# Substitutions in a nanobody against UPF0235 protein D3870_02840

Target, UPF0235 protein D3870_02840 from Pseudomonadota: MESPRLPNEAWCTPLPNGIRLAVQITPNAKKSEVIGVLGEALKIKLQAQPIEGRANEALVRYLAALFGVPKGAVTITQGLANRRKTVEITAHGVTMDGARQVLMPSGRE

Starting nanobody, numbered sequentially along its chain: QVQLQESGGGLVQPGGSLRLSCAASGSVSSILSMGWYRQPPGKQREWVATIARAGFKNYADSVKGRFAISRDNAKNTVYLQMNDLKPEDTAVYYCNAKGPGGESWGQGTQVTVSS

Predicted structure:
Amino acid sequence: MESPRLPNEAWCTPLPNGIRLAVQITPNAKKSEVIGVLGEALKIKLQAQPIEGRANEALVRYLAALFGVPKGAVTITQGLANRRKTVEITAHGVTMDGARQVLMPSGRE
Amino acid sequence: QVQLQESGGGLVQPGGSLRLSCAASGSVSSILSMGWYRQPPGKQREWVATIARAGFKNYADSVKGRFAISRDNAKNTVYLQMNDLKPEDTAVYYCNAKGPGGESWGQGTQVTVSS
């Protein structure tokens, strides 16, 4: 039984104006990419030095690019100094279904 | 590196339409999203619209319903269809491409909406 809690709900929560993501980052990667869901978080490798400000900037930039929103629409609301972070993406039209499509495309689960 | 070339700007009357094009070349496989920003006279650059690789589209409130962003993957080109243009849409429009390692900008194309 190693299924996550109800598919894709623990890592992504709907908000009135967007979504909230639970992520766990691994800096110092050769390229930034979503690895998948692990436990209650979306695991993301980041092409950034393992320095708090660099990793946070890279995460914001990467998610903004993936969702096609300006960087100002992406905010780390918890875990600025931790590998486990809470990120809110606030833009009209960003939904849980869209997040699943963006973050877990066909052939990647 | 990604190079971006805008085209399609010009002078148009209020209520008119223009279509901007942005062709990407170079390391285009690294692009995660492309979009448009604009800089009105005497003001700071502001976001207009973005299309993500997965096709997800987002718009600034000021252009929603009037502007439409689209992409032709075969040509690595993004378009901005601008309808019902208003004088406040007057600006230099810049194409932007974002990837994992950073972003690239075009040189801009002037759009002037004048009666």

All structures and binding outcomes here are computed predictions, not measurements.

## CDR1 and CDR3

Design 1 makes the substitution S33->K in the binder's CDR1, which is predicted to harm binding relative to the starting sequence, the first incumbent. A small hydroxyl side chain becomes long and positively charged. Neither binder is placed reliably on the target, so contacts cannot explain the decline.

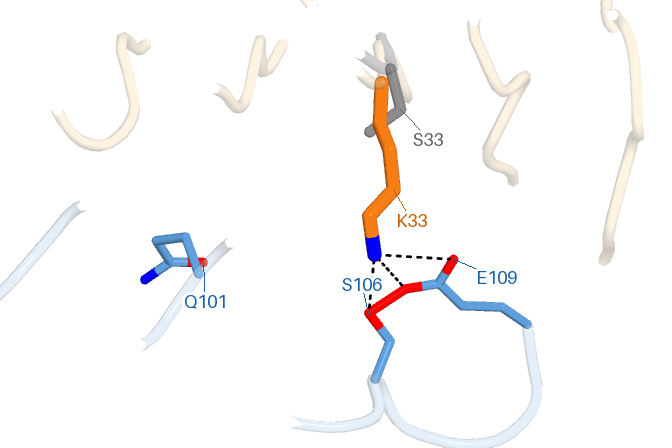
S33->K near target Q101, S106 and E109, with the old binder overlaid on the new pose, the old side chain gray, the new one orange and target residues blue. Here and below, any dashes link polar atoms that lie close in one sampled model; the text counts only contacts that most of the models share.

Design 2 tests L32->I in CDR1, under which recognition of the target is expected to deteriorate. Isoleucine keeps leucine's size and hydrophobicity but branches closer to the backbone. The placement remains uncertain, leaving no interaction to blame, and L32 is retained.

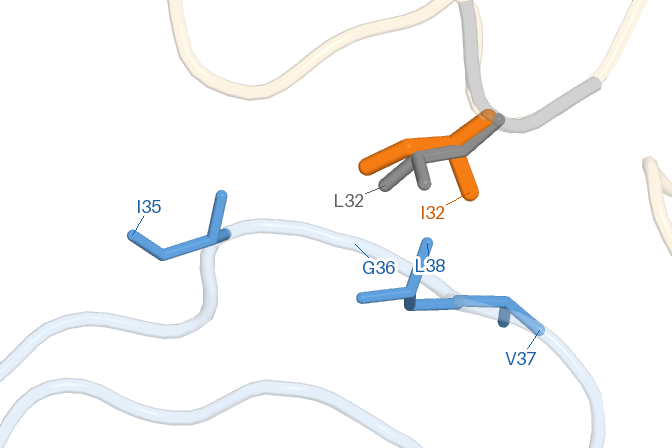
L32->I near target I35, G36, V37 and L38, with the old binder overlaid on the new pose.

In design 3, G101->V in CDR3 yields a binder modelled as tighter. The complex now has a credible arrangement, with binder V101 resting against Q47 in a target loop. Valine supplies a nonpolar surface that glycine lacks and restricts the backbone, either of which may help settle CDR3. This design becomes the incumbent.

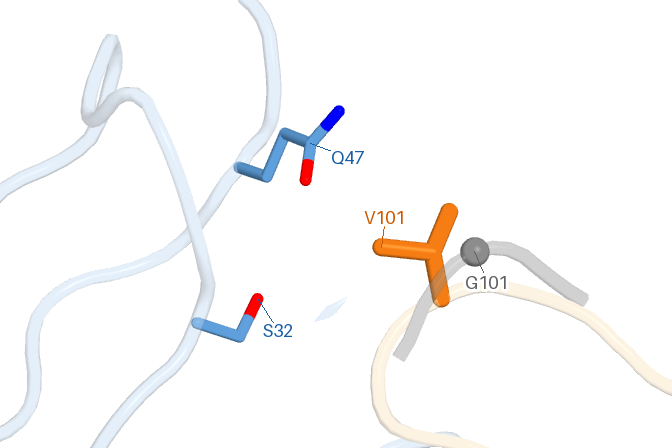
G101->V with target S32 and Q47.

Design 4 carries G99->T in CDR3, and its affinity is estimated to be far lower than the incumbent's. Binder G99 only grazes target A65, yet with threonine the binder cannot be positioned dependably. The loop may need glycine's flexibility or small size.

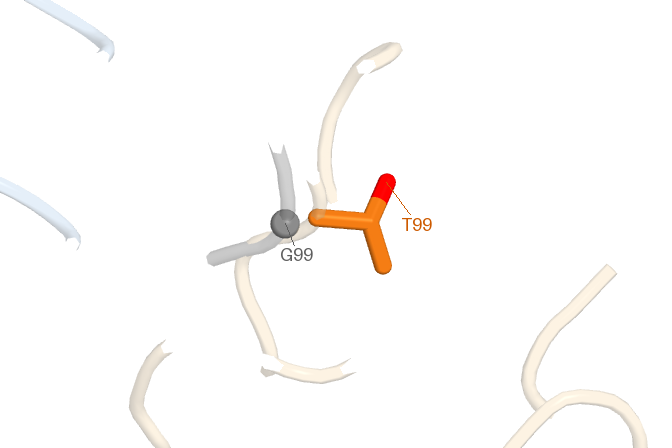
G99->T, with no target residue close enough to be drawn.

In design 5, L32->Y in CDR1 renders the binder much less potent in predicted binding. Binder L32 lies against Y62, A65 and L66 on a target helix, whereas the tyrosine variant has no well-defined placement. A broad ring with a polar tip probably fits this hydrophobic patch poorly.

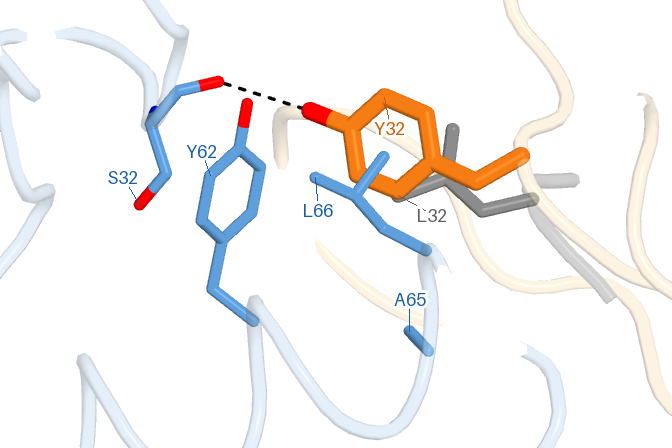
L32->Y with target S32, Y62, A65 and L66.

Under S30->L, the CDR1 substitution in design 6, computed affinity moves downward. Binder S30 has no persistent partner on the target, and with leucine the whole arrangement becomes uncertain. No specific contact accounts for the loss.

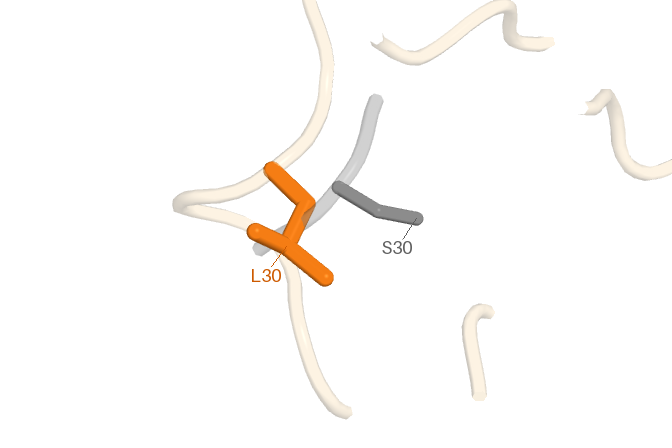
S30->L, with no target residue close enough to be drawn.

Design 7 returns to CDR3 with G99->I, which is predicted to be severely harmful to binding. Glycine's faint contact with target A65 again gives way to an unresolved placement. Polar threonine and nonpolar isoleucine both branch near the backbone, suggesting a problem of shape more than polarity.

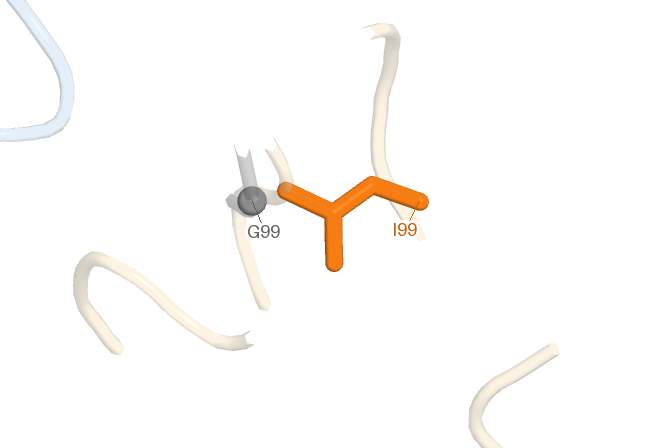
G99->I, with no target residue close enough to be drawn.

## CDR2 and the neighboring loops

Design 8 introduces A52->F in CDR2, and recognition is expected to deteriorate sharply. Binder A52 brushes target L66, F67 and G68, where the helix runs into a loop. The phenylalanine variant cannot be placed with confidence, plausibly because a spot suited to a methyl group has no room for a ring.

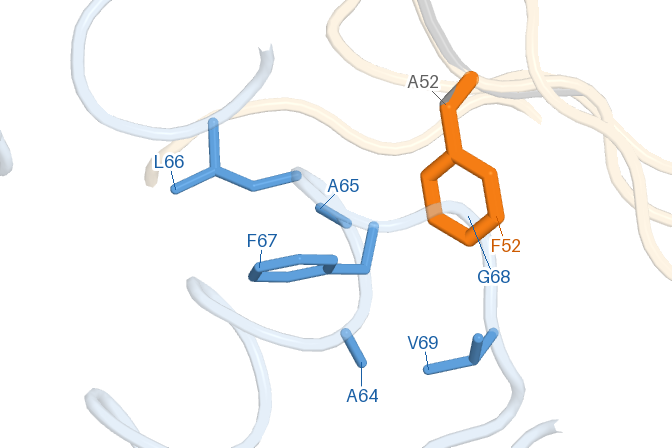
A52->F overlaid on the earlier design's pose, with target residues A64 through V69.

In design 9, P100->V in CDR3 yields a much looser binder in the model. Binder P100 sits against the ring of target Y62, and with valine no dependable complex emerges. Proline both pairs well with aromatic rings and constrains the backbone, and valine may reproduce neither role.

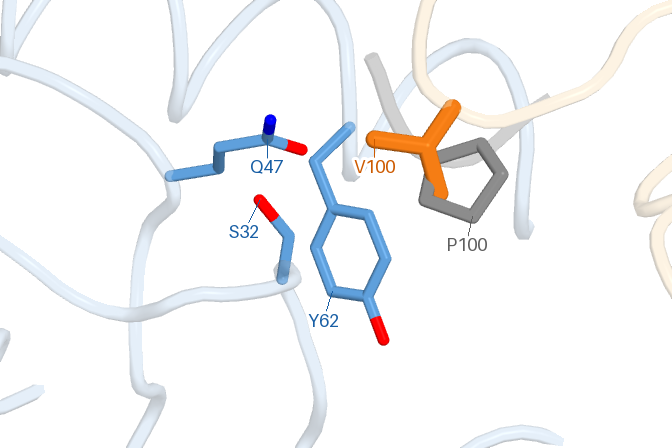
P100->V with target S32, Q47 and Y62.

Design 10 carries F56->L in CDR2, and its affinity is estimated to be higher than the incumbent's. Binder F56 contacts the helical target residues G98, Q101 and V102, while leucine keeps G98 and V102. Nearby, binder A54 gains contact with target Q101 and V102, and its backbone forms a hydrogen bond to Q101. The smaller side chain may let CDR2 settle closer to this helix. The new incumbent holds L56 and V101.

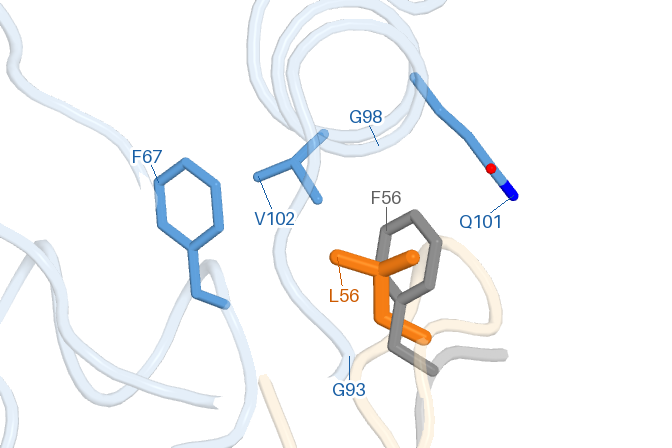
F56->L with target F67, G93, G98, Q101 and V102.

Design 11 repeats A52->F on this background, where it renders the binder far less potent in predicted binding. Binder A52 now rests against target F67, but phenylalanine again leaves the placement uncertain. Trimming binder position 56 apparently creates no room for a ring at 52.

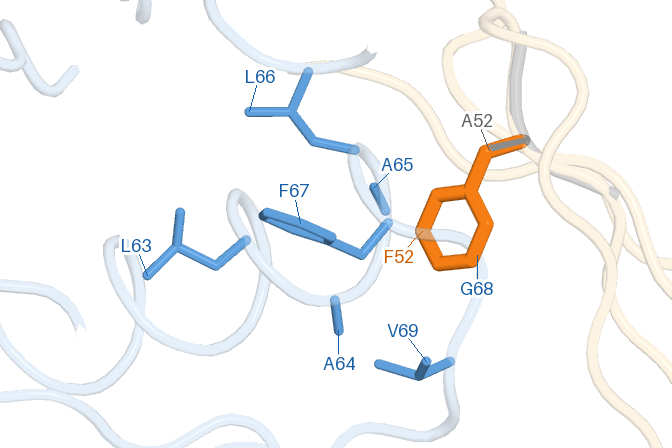
A52->F overlaid on the earlier design's pose, with target residues L63 through V69.

Under A52->L, in design 12, computed affinity moves steeply downward. Leucine still touches target F67, but the binder is repositioned. Binder W47, in the framework, loses target P70, binder A54 loses target V102, and binder N58 loses its hydrogen bond to the target F67 backbone. The added bulk seems to keep one contact at the expense of those around it.

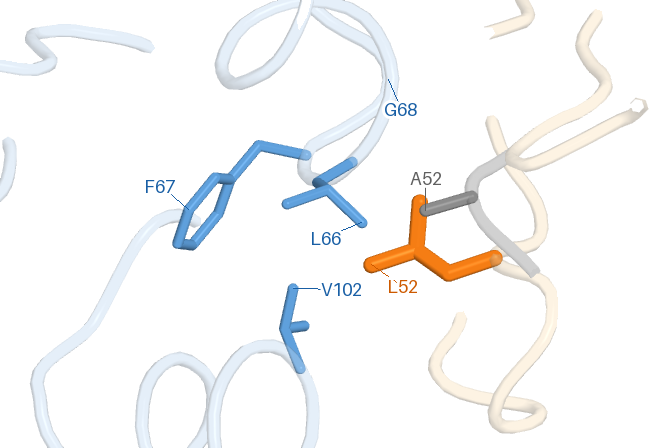
A52->L with target L66, F67, G68 and V102.

Design 13 makes S33->N in CDR1, which is predicted to be detrimental to binding. Asparagine preserves serine's hydrogen bond to the backbone of target A65 and also reaches target G68. However, binder N58 loses its hydrogen bond to the target G93 backbone, and binder K98 parts from target A65. The larger side chain may disturb the fit nearby, so S33 stays.

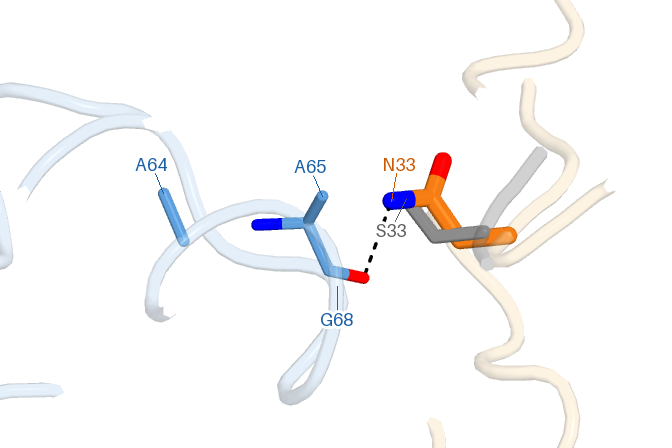
S33->N with target A64, A65 and G68.

## CDR3 and the loops facing the target helix

Design 14 tests G102->S in CDR3, under which recognition is expected to improve. Neither residue engages the target consistently, so contacts do not explain the gain, although serine could reduce the loop's flexibility. S102 joins L56 and V101 in the incumbent.

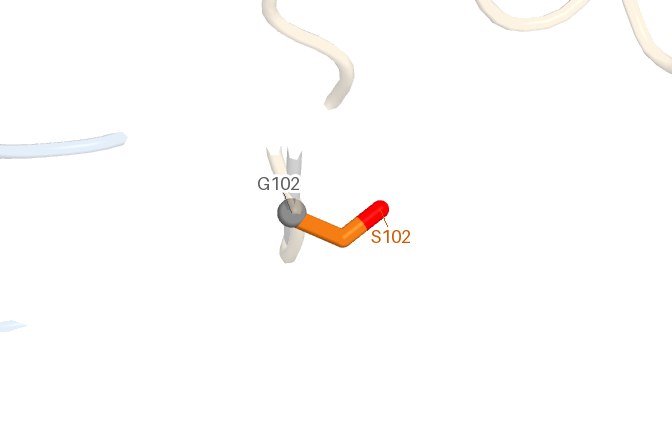
G102->S, with no target residue close enough to be drawn.

In design 15, G99->T, applied to this newer binder, yields a looser predicted complex. The penalty is milder than in design 4, and threonine skims target A65 just as glycine does. That unchanged contact offers no explanation, but the result fits a CDR3 backbone preference for glycine.

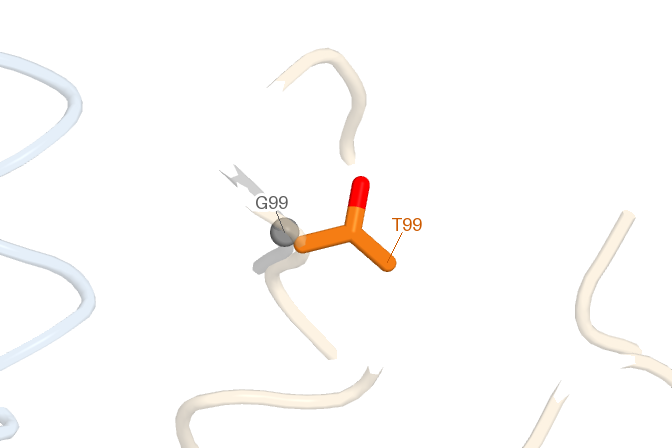
G99->T, with no target residue close enough to be drawn.

Design 16 carries A52->T in CDR2, and its affinity is estimated to be far below the incumbent's. Threonine maintains the contact with target F67, but binder N58 loses both its contact with target V69 and its hydrogen bond to the target G93 backbone. Aromatic, aliphatic and polar replacements all fare badly here, pointing to size as the likely limit.

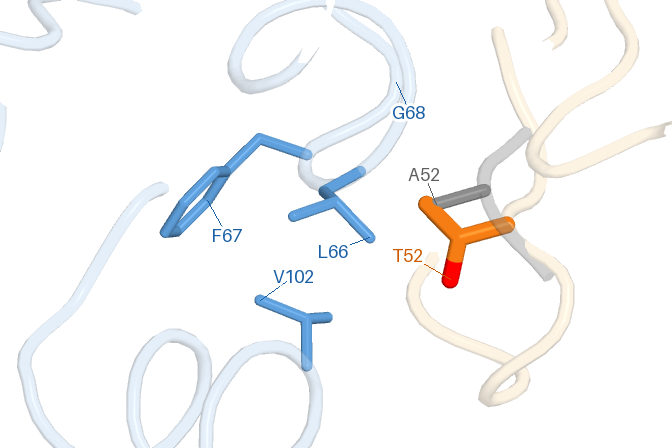
A52->T with target L66, F67, G68 and V102.

In design 17, L32->F in CDR1 renders the binder much less potent in modelled binding. Leucine's contacts with target Y62, A65 and L66 give way to an uncertain placement. Phenylalanine lacks tyrosine's hydroxyl, so polarity alone is unlikely to explain design 5. Together with the isoleucine result, this suggests a preference for leucine's particular shape.

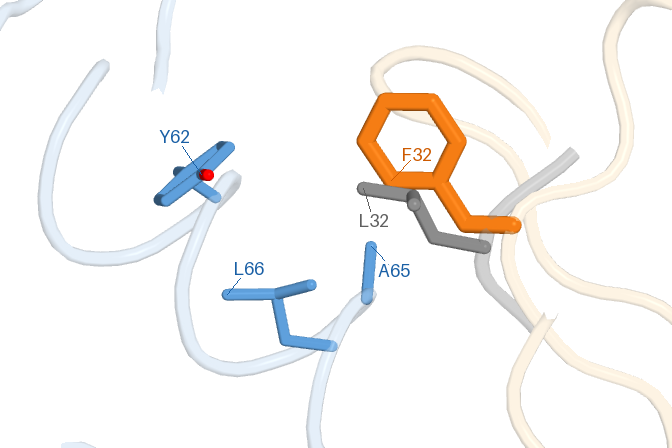
L32->F with target Y62, A65 and L66.

Under K98->L, the CDR3 substitution in design 18, computed affinity moves upward. Lysine contacts only target A65, whereas leucine nestles against target R61, A64, A65 and K71. Removing a positive charge beside two basic residues probably relieves repulsion, while leucine suits the alanines and the nonpolar stems of arginine and lysine.

Elsewhere, binder E103 gains a salt bridge with target K71, the binder P100 backbone hydrogen-bonds to target R61, and binder L56 reaches target F67. In exchange, binder L32 loses target L66, binder A52 loses target F67, and binder S33 loses its hydrogen bond to target A65. The design becomes the incumbent.

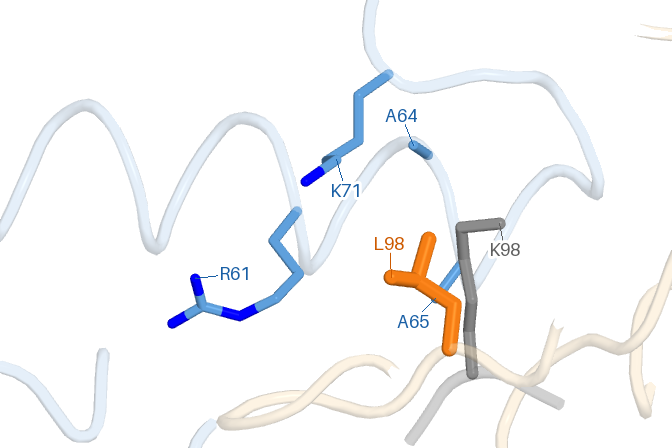
K98->L with target R61, A64, A65 and K71.

Design 19 makes R53->K in CDR2, which is predicted to be essentially inconsequential for binding. Both side chains are long and positively charged, and neither has a lasting contact with the target. The incumbent keeps R53.

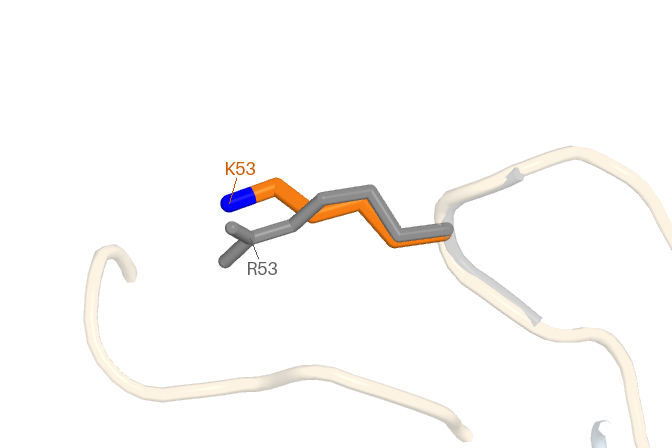
R53->K, with no target residue close enough to be drawn.

## The assembled interface

The best design overall is design 18, which combines F56->L, K98->L, G101->V and G102->S. It is predicted to bind far better than the starting nanobody, and its interface is modelled with confidence.

Final sequence: QVQLQESGGGLVQPGGSLRLSCAASGSVSSILSMGWYRQPPGKQREWVATIARAGLKNYADSVKGRFAISRDNAKNTVYLQMNDLKPEDTAVYYCNALGPVSESWGQGTQVTVSS

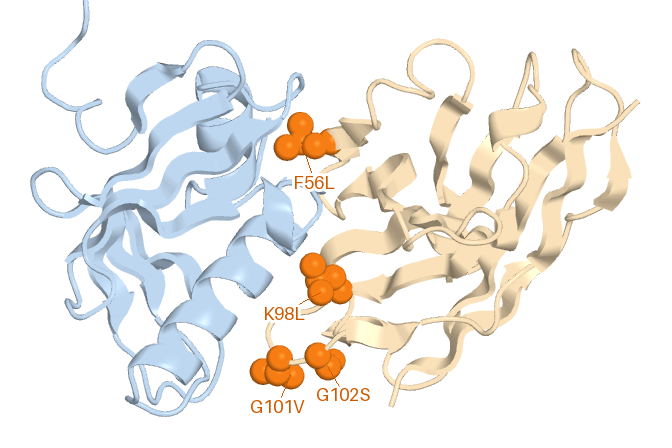
The whole final complex, with the target pale blue, the binder pale orange and side chains that differ from the start as orange spheres.

The predictions favor compact nonpolar side chains along the target helix spanning R61 to F67. Binder L32 covers target Y62 and A65, with binder S33 also against A65. Binder L98, uncharged, lies among target R61, A64, A65 and K71. Binder P100 meets target Y62 and hydrogen-bonds through its backbone to R61, while binder V101 reaches target Q47. The acidic binder E103 complements target K71.

On the CDR2 side, leucine is favored over phenylalanine at binder position 56, against target F67 and V102, and the binder A54 backbone hydrogen-bonds to target Q101. Binder N58 lies against target V69 and bonds to the backbones of target F67, G68 and G93. Binder T50 and W47 cover target G68 and P70, respectively. A54, N58, T50, W47 and E103 are never varied, so their value is inferred from contacts alone.

The predictions also favor small residues where the binder makes little or no direct contact: S30, A52, G99 and S102. They disfavor aromatic rings or isoleucine at binder position 32, asparagine or lysine at 33, anything tested that is larger than alanine at 52, lysine at 98, branched side chains at 99, and valine in place of proline at 100.